# A walk through nanobody mutations against a DUF2314 domain-containing protein

The target is a DUF2314 domain-containing protein from unclassified Myxococcales, and the sequence shown may be one domain of it.

Target sequence: MIRTVLLASVLAVCVGCKGSKNDPVVSVSDTDPELNAAIAEAKRRWPEFVTAFNEGTGERFSAKYPFPKSTGSVEHVWLSVTTINADQVTGTLDNDPVGDIGHKRGETVTVPSKDISDWLYSVSGKNEMVGGFTIKVLLARERR

Starting nanobody (VHH), numbered sequentially along the chain: EVQLVESGGGLVQAGGSLRLSCVASGITFGLLFMAWYRQPPGNERDWVATIMFDSTEYADSVKGRFTVSRDNAKNTLYLQMNSLEPEDTATYYCWDLFNNIWGQGTLVTVSS

Here is the predicted structure of the unmutated complex.
Amino acid sequence: MIRTVLLASVLAVCVGCKGSKNDPVVSVSDTDPELNAAIAEAKRRWPEFVTAFNEGTGERFSAKYPFPKSTGSVEHVWLSVTTINADQVTGTLDNDPVGDIGHKRGETVTVPSKDISDWLYSVSGKNEMVGGFTIKVLLARERR
Amino acid sequence: EVQLVESGGGLVQAGGSLRLSCVASGITFGLLFMAWYRQPPGNERDWVATIMFDSTEYADSVKGRFTVSRDNAKNTLYLQMNSLEPEDTATYYCWDLFNNIWGQGTLVTVSS
């Protein structure tokens, strides 16, 4: 039961927690223009990720994929990328998903690269993240 | 599943120091994207510090006094708090931005 989501605590119960304050409130799903713009940017810049991965100019390559849940919705889960072939990405789940997506921590999966919703890597030898477009949106919302 | 558990809070006099710990159970992505927030009594949650990869960033109110670090072998994020002031009184939370998971908090009370 762990999942500690400020956002989830707001929407999952949706019972009356009508965030009467500046809660992080609103479901950040399909009607969220900032998050959708970040996802679109990640997709548009995907070739940068592939180039860096193939050239070995980065570390900690991660890609986020929307896995279908048994309930019919999706859960976006980060993969540690191990292989990129043409239109596919293979990677390992570093954490157990919250919902039932048919995969568990430690599993290696192969997914279509066209559906990757975010990606990131660190520049070799530097404290710099490239990508993380959705992470930056979430962080900006939580900083005051 | 990933869980975050904060500890190390307590009562301390102004000018004192505390080190908070945030222990992650399960696999986090190396604690690469972590943050500390605090919620003063009766107020909203405020950002304190962020660590992304090896890069750290601090709120102006704590810069120079607080230091965030991590020990991946222990799956633990630390917040070293020095020169504490009564205004630092709050419940402190760690946040895993990568998985969007928050801990339960640990209370820090700084008396004058």

All structures and changes in binding described here are computational predictions, and none has been confirmed by measurement.

## T28D

The T28D mutation, in the binder's CDR1, is predicted to strengthen binding. Thr28 offers only a backbone hydrogen bond to the target's Asn95. Asp28 instead pairs its backbone with that of the target's Asp94, rests against Asp94 and Arg105, and forms a salt bridge with Arg105. Nearby, the binder's Gly26 gains a backbone hydrogen bond with the target's Asp96, and the binder's Asn99 settles against Asn95.

A carboxylate is a natural partner for arginine, and this pairing probably helps hold CDR1 along the target's loop. T28D is carried forward.

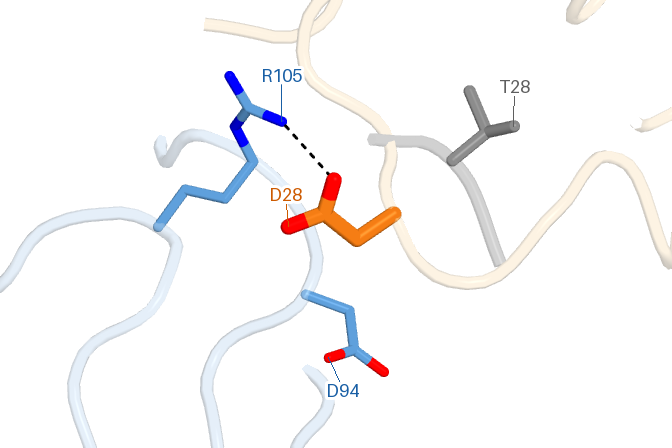
T28D near the target's Asp94 and Arg105, with the old binder laid onto the new pose, the old side chain in gray, the new one in orange and target residues in blue. Throughout, dashed lines are the polar contacts of just the one model drawn; the text goes by what most predictions agree on, which may be fewer bonds.

## D28G

With D28G, predicted affinity is much lower than for the best design so far. Asp28 supplies the salt bridge to the target's Arg105 and the contacts with Asp94, whereas the glycine mutant yields no reliable model of the complex.

Lost charge is unlikely to be the whole explanation, since the starting design docks with a neutral threonine here. Removing the side chain altogether may also leave CDR1 too flexible. Asp28 stays.

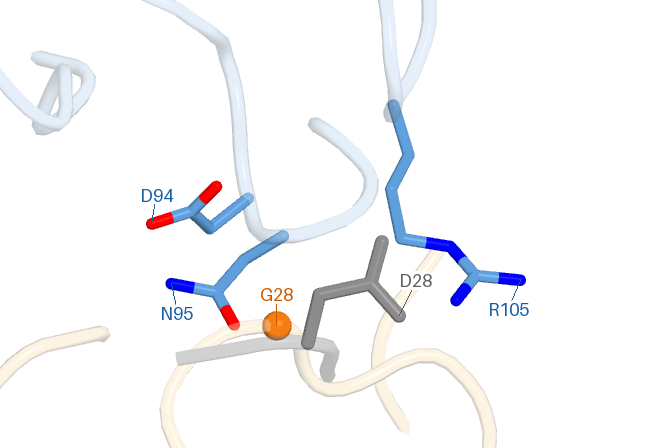
D28G near the target's Asp94, Asn95 and Arg105, with the mutant laid onto the earlier design's pose.

## G26S

G26S, also in CDR1, underperforms by a wide margin in silico. The binder's Gly26 makes a backbone-to-backbone hydrogen bond with the target's Asp96, but with serine the complex cannot be modelled with confidence, so there are no new contacts to compare.

Glycine can adopt backbone angles and fit into spaces that other residues cannot. Even a small side chain may therefore disturb this approach to the target, and glycine is kept.

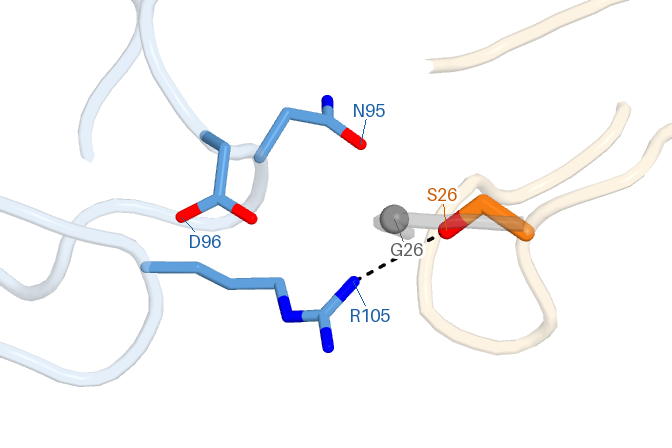
G26S with the target's Asn95, Asp96 and Arg105.

## F98K and N100D

Together, the CDR3 mutations F98K and N100D are predicted to be advantageous. Phe98 lies against the target's Trp78 and Leu120 and makes a backbone hydrogen bond to Trp78. Lys98 keeps both interactions with Trp78, trades Leu120 for Ile135, and adds a hydrogen bond to Ser62 and a salt bridge with Asp94. Binder position 100 touches the target's Leu138 as either asparagine or aspartate, while the binder's Asn99 loses its packing against Asn95.

Lysine seems well suited to this mixed surface, because its hydrocarbon stem can lie along the tryptophan while its charged tip reaches polar partners. The mutations arrive together, however, so neither can be given the credit alone. Both are carried forward.

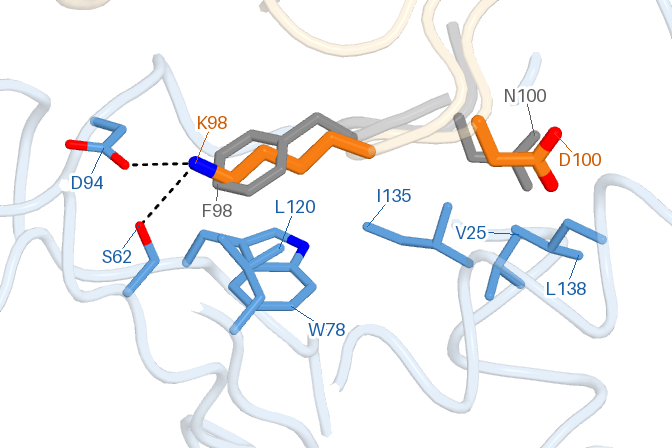
F98K and N100D with target residues including Ser62, Trp78, Asp94, Leu120, Ile135 and Leu138.

## G26E and E57D

Combining G26E in CDR1 with E57D in CDR2 is predicted to weaken binding. Glu26 gives up glycine's backbone bond with the target's Asp96, makes one to Arg105 instead, and brings its negative charge close to that of Asp96. The binder shifts, and its Asp28 loses the backbone pairing with Asp94. At binder position 57, aspartate preserves the salt bridge that glutamate makes with the target's Arg143.

The disrupted contacts point toward position 26, although this double mutant cannot separate the two effects. Neither mutation is kept.

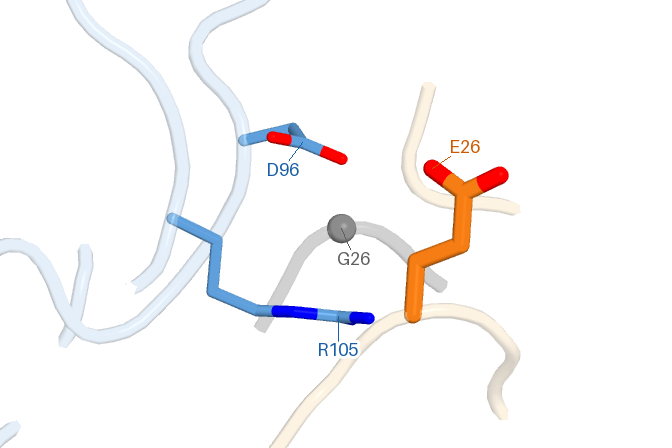
G26E with the target's Asp96 and Arg105.

## I27W

The CDR1 mutant I27W underperforms the best design so far in silico. Ile27 only grazes the target's Asp94, Asn95 and Arg105. Trp27 makes fuller contact with Asn95, but the binder's pose changes.

One plausible reading is that the bulky ring displaces a loop whose neighbouring residues, Gly26 and Asp28, need precise placement for their hydrogen bonds. A lightly engaged residue does not always mark a space worth filling. Ile27 remains.

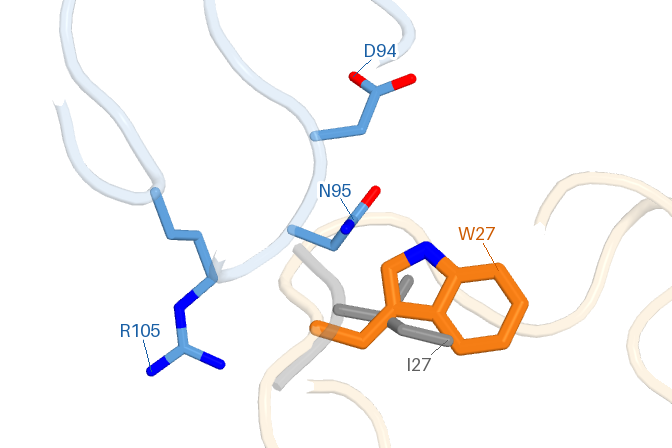
I27W with the target's Asp94, Asn95 and Arg105.

## G26D

Predicted affinity is lower with G26D. Like glutamate, Asp26 replaces the backbone bond to the target's Asp96 with one to Arg105 and places a negative charge near Asp96. This time no second mutation complicates the result.

Repulsion may contribute for both acidic residues, but it cannot explain the larger predicted loss with neutral serine. The inference that fits all three is that this position favors having no side chain, so Gly26 is retained.

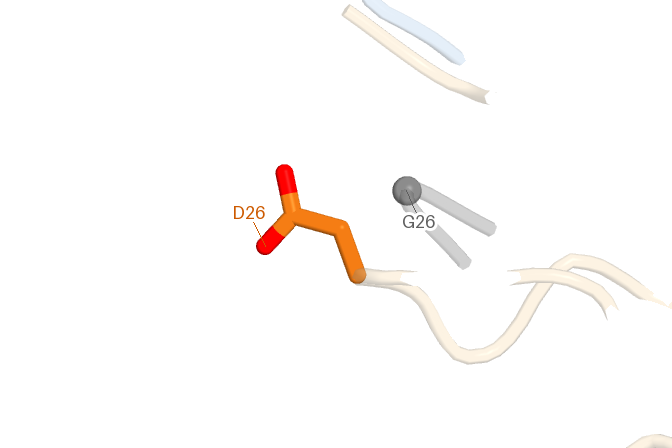
G26D, with the old binder laid onto the new pose and no target residue close enough to be drawn.

## L32Y

L32Y, in CDR1, outperforms the best design so far in silico. Leu32 makes only glancing contact with the target's Arg60, whereas Tyr32 both lies against it and hydrogen-bonds to it. The pose adjusts, and the binder's Asn99 regains its packing against the target's Asn95.

Tyrosine offers an arginine a flat aromatic face and a hydroxyl group, neither of which leucine has, and that match probably underlies the gain. Tyr32 joins the design.

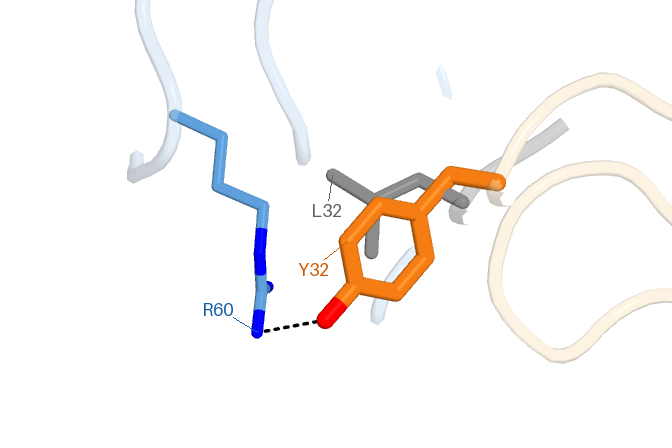
L32Y with the target's Arg60.

## E57D

On its own, E57D is predicted to be tolerated, leaving binding about the same. The binder's Asp57 forms a salt bridge with the target's Arg143, just as Glu57 does. The long, flexible arginine can presumably accommodate a partner that is one carbon shorter.

This supports the idea that G26E caused the loss in the earlier double mutant, although that design lacked Tyr32. With no clear gain, Glu57 stays.

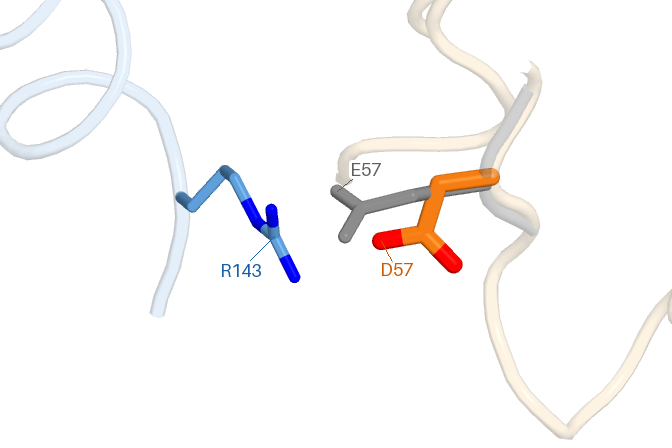
E57D with the target's Arg143.

## F33N

Replacing Phe33 in CDR1, the mutation F33N is predicted to strengthen binding. Phenylalanine sits against the target's Leu120, Met129 and Ile135, while the smaller asparagine only brushes the same residues.

The contacts do not explain this result, since giving up hydrophobic packing would usually be costly. The ring may be crowding the interface, but that is speculation. Asn33 is carried forward.

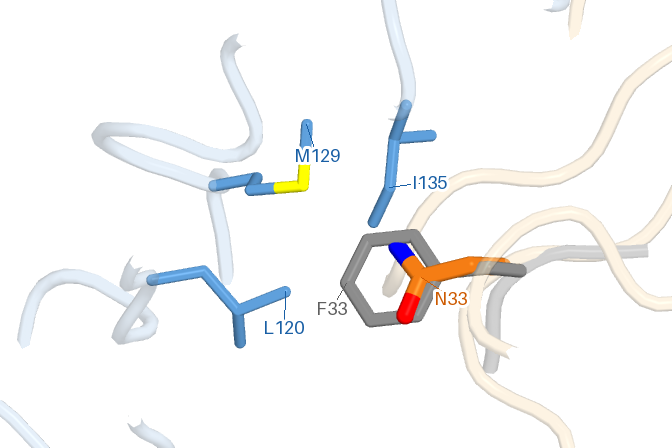
F33N with the target's Leu120, Met129 and Ile135.

## K98P

The CDR3 mutation K98P is predicted to be damaging. Pro98 keeps the backbone hydrogen bond to the target's Trp78 and still rests on Trp78 and Ile135, but it cannot make lysine's salt bridge with Asp94.

With the other contacts preserved, the missing charge is the simplest explanation, although proline also restricts the backbone. Lys98 is kept.

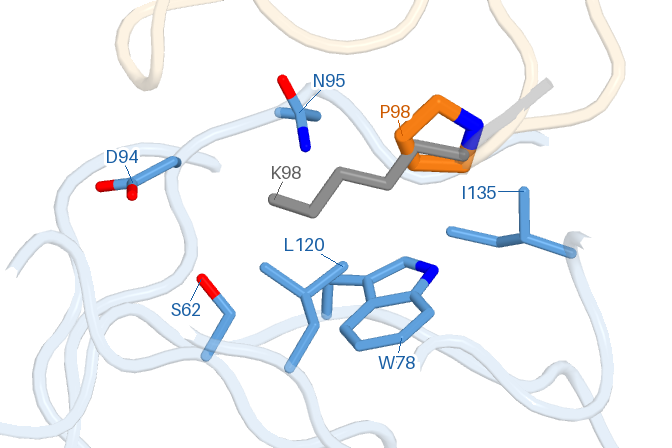
K98P with the target's Ser62, Trp78, Asp94, Asn95, Leu120 and Ile135.

## K98F and I101L

Pairing K98F with I101L in CDR3 gives lower predicted affinity. The restored Phe98 contacts the target's Ser62, Trp78 and Leu120 and retains the backbone bond to Trp78, but the Asp94 salt bridge and the Ile135 contact disappear. Binder position 101 has no consistent contact with the target as either residue. Elsewhere, the binder's Val2 gains contact with Asp96, and its Phe53 loses contact with Arg60.

An indirect effect of I101L cannot be excluded. Still, every comparison at position 98 favors the design with lysine, which suggests that its link to Asp94 matters. Both mutations are dropped.

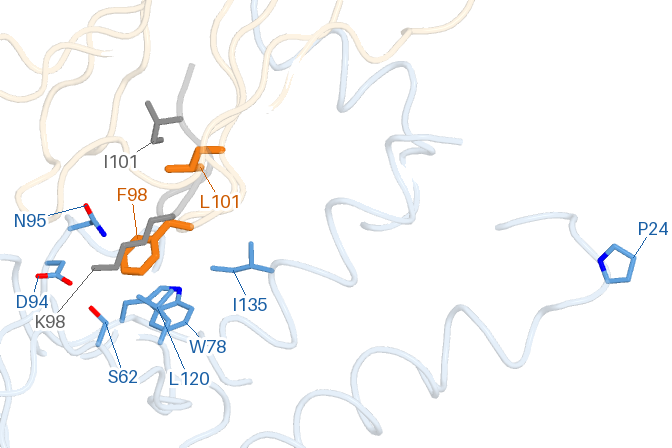
K98F and I101L with target residues including Ser62, Trp78, Asp94, Leu120 and Ile135.

## F53W and L97V

F53W in CDR2 together with L97V in CDR3 is predicted to weaken binding sharply. Phe53 nestles among the target's Arg60, Leu120, Ser122, Asn127 and Met129, whereas Trp53 reaches only Glu128 and Met129. Val97 keeps leucine's contacts with the target's Ile135 and Leu139.

The binder moves, bringing its Thr50 and Met52 against Leu139, but its Gly26 and Asp28 lose their backbone bonds with Asp96 and Asp94, and Asp28 no longer rests on Asp94. Tryptophan may be too large for the site, with consequences that spread to CDR1, though the shorter valine could also contribute. Neither mutation is adopted.

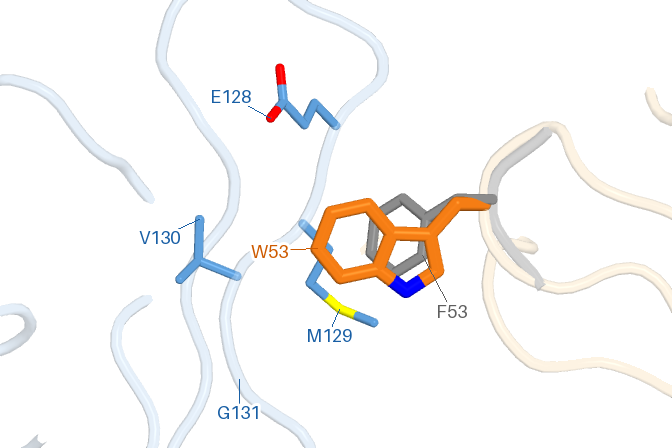
F53W near the target's Glu128, Met129, Val130 and Gly131, with the old binder laid onto the new pose.

## F29L

In silico, the CDR1 mutant F29L underperforms. Phe29 spans the target's Arg60 and Asp94, while Leu29 keeps only the Asp94 contact.

Leucine is shorter and lacks an aromatic face, which probably makes it a poorer partner for the arginine. This echoes position 32, where an aromatic residue also does better than leucine beside Arg60. Phe29 stays.

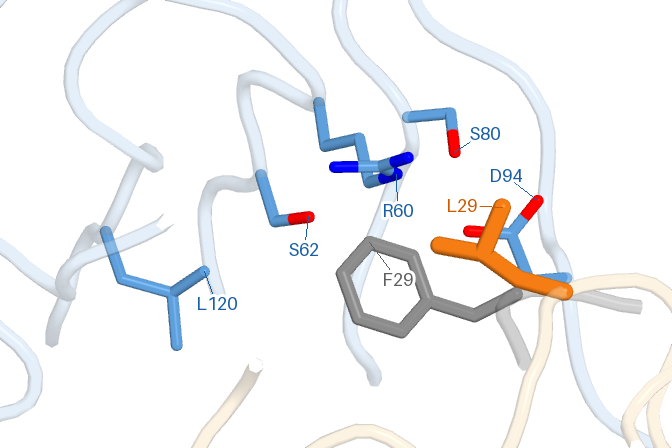
F29L with the target's Arg60, Ser62, Ser80, Asp94 and Leu120.

## N33R and D100S

Predicted affinity is far lower when N33R in CDR1 is combined with D100S in CDR3. Beforehand, Asn33 lightly touches the target's Leu120, Met129 and Ile135, and Asp100 rests on Leu138. The mutant has no dependable docked structure, so its contacts are unknown.

A long, charged arginine could be hard to accommodate beside those hydrophobic residues, but losing Asp100 may matter too. Neither mutation is carried forward.

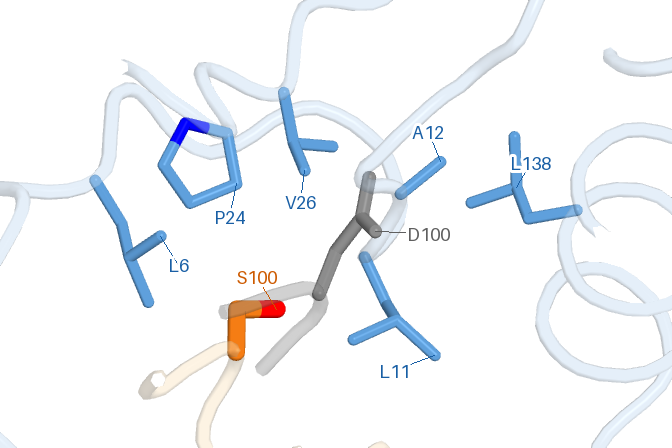
D100S with target residues including Pro24, Val26 and Leu138.

## The final design

The best design overall carries T28D, L32Y, F33N, F98K and N100D. It is predicted to bind far better than the starting nanobody, and its interface is modelled with confidence.

Final sequence: EVQLVESGGGLVQAGGSLRLSCVASGIDFGLYNMAWYRQPPGNERDWVATIMFDSTEYADSVKGRFTVSRDNAKNTLYLQMNSLEPEDTATYYCWDLKNDIWGQGTLVTVSS

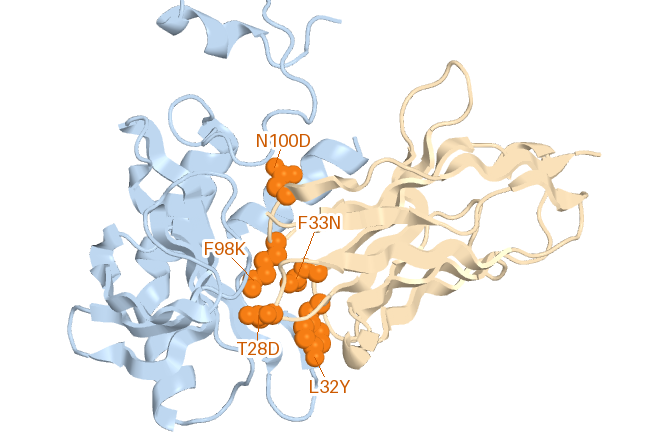
The whole final complex, with the target in pale blue, the binder in pale orange and the side chains that differ from the start as orange spheres.

## What this target wants from a binder

The predictions favor a binder that fits closely along the target's loop from Asp94 to Asp96 and complements the charges around it. Glycine at binder position 26 allows a backbone bond with Asp96, aspartate at 28 pairs with Arg105, and lysine at 98 reaches Asp94 while lying along Trp78. Around the target's Arg60 they favor aromatic residues: phenylalanine at 29, tyrosine at 32 and probably phenylalanine at 53. At position 33, asparagine is preferred to phenylalanine, for reasons that remain unclear.

The modelled interface also rests on the target's helical residues. The binder's Trp95 and Leu97 cover Ile135, Leu138 and Leu139 between them, Asp100 touches Leu138, and Tyr37, Arg45, Trp47 and Trp102 meet Glu142 or Arg143. None of these binder residues is tested alone. At position 57, either acidic residue serves to pair with Arg143.

The predictions argue against serine or an acid at 26, tryptophan at 27, glycine at 28, leucine at 29 and giving up the lysine at 98. They also strongly disfavor F53W with L97V and N33R with D100S, although the blame within each pair is unresolved.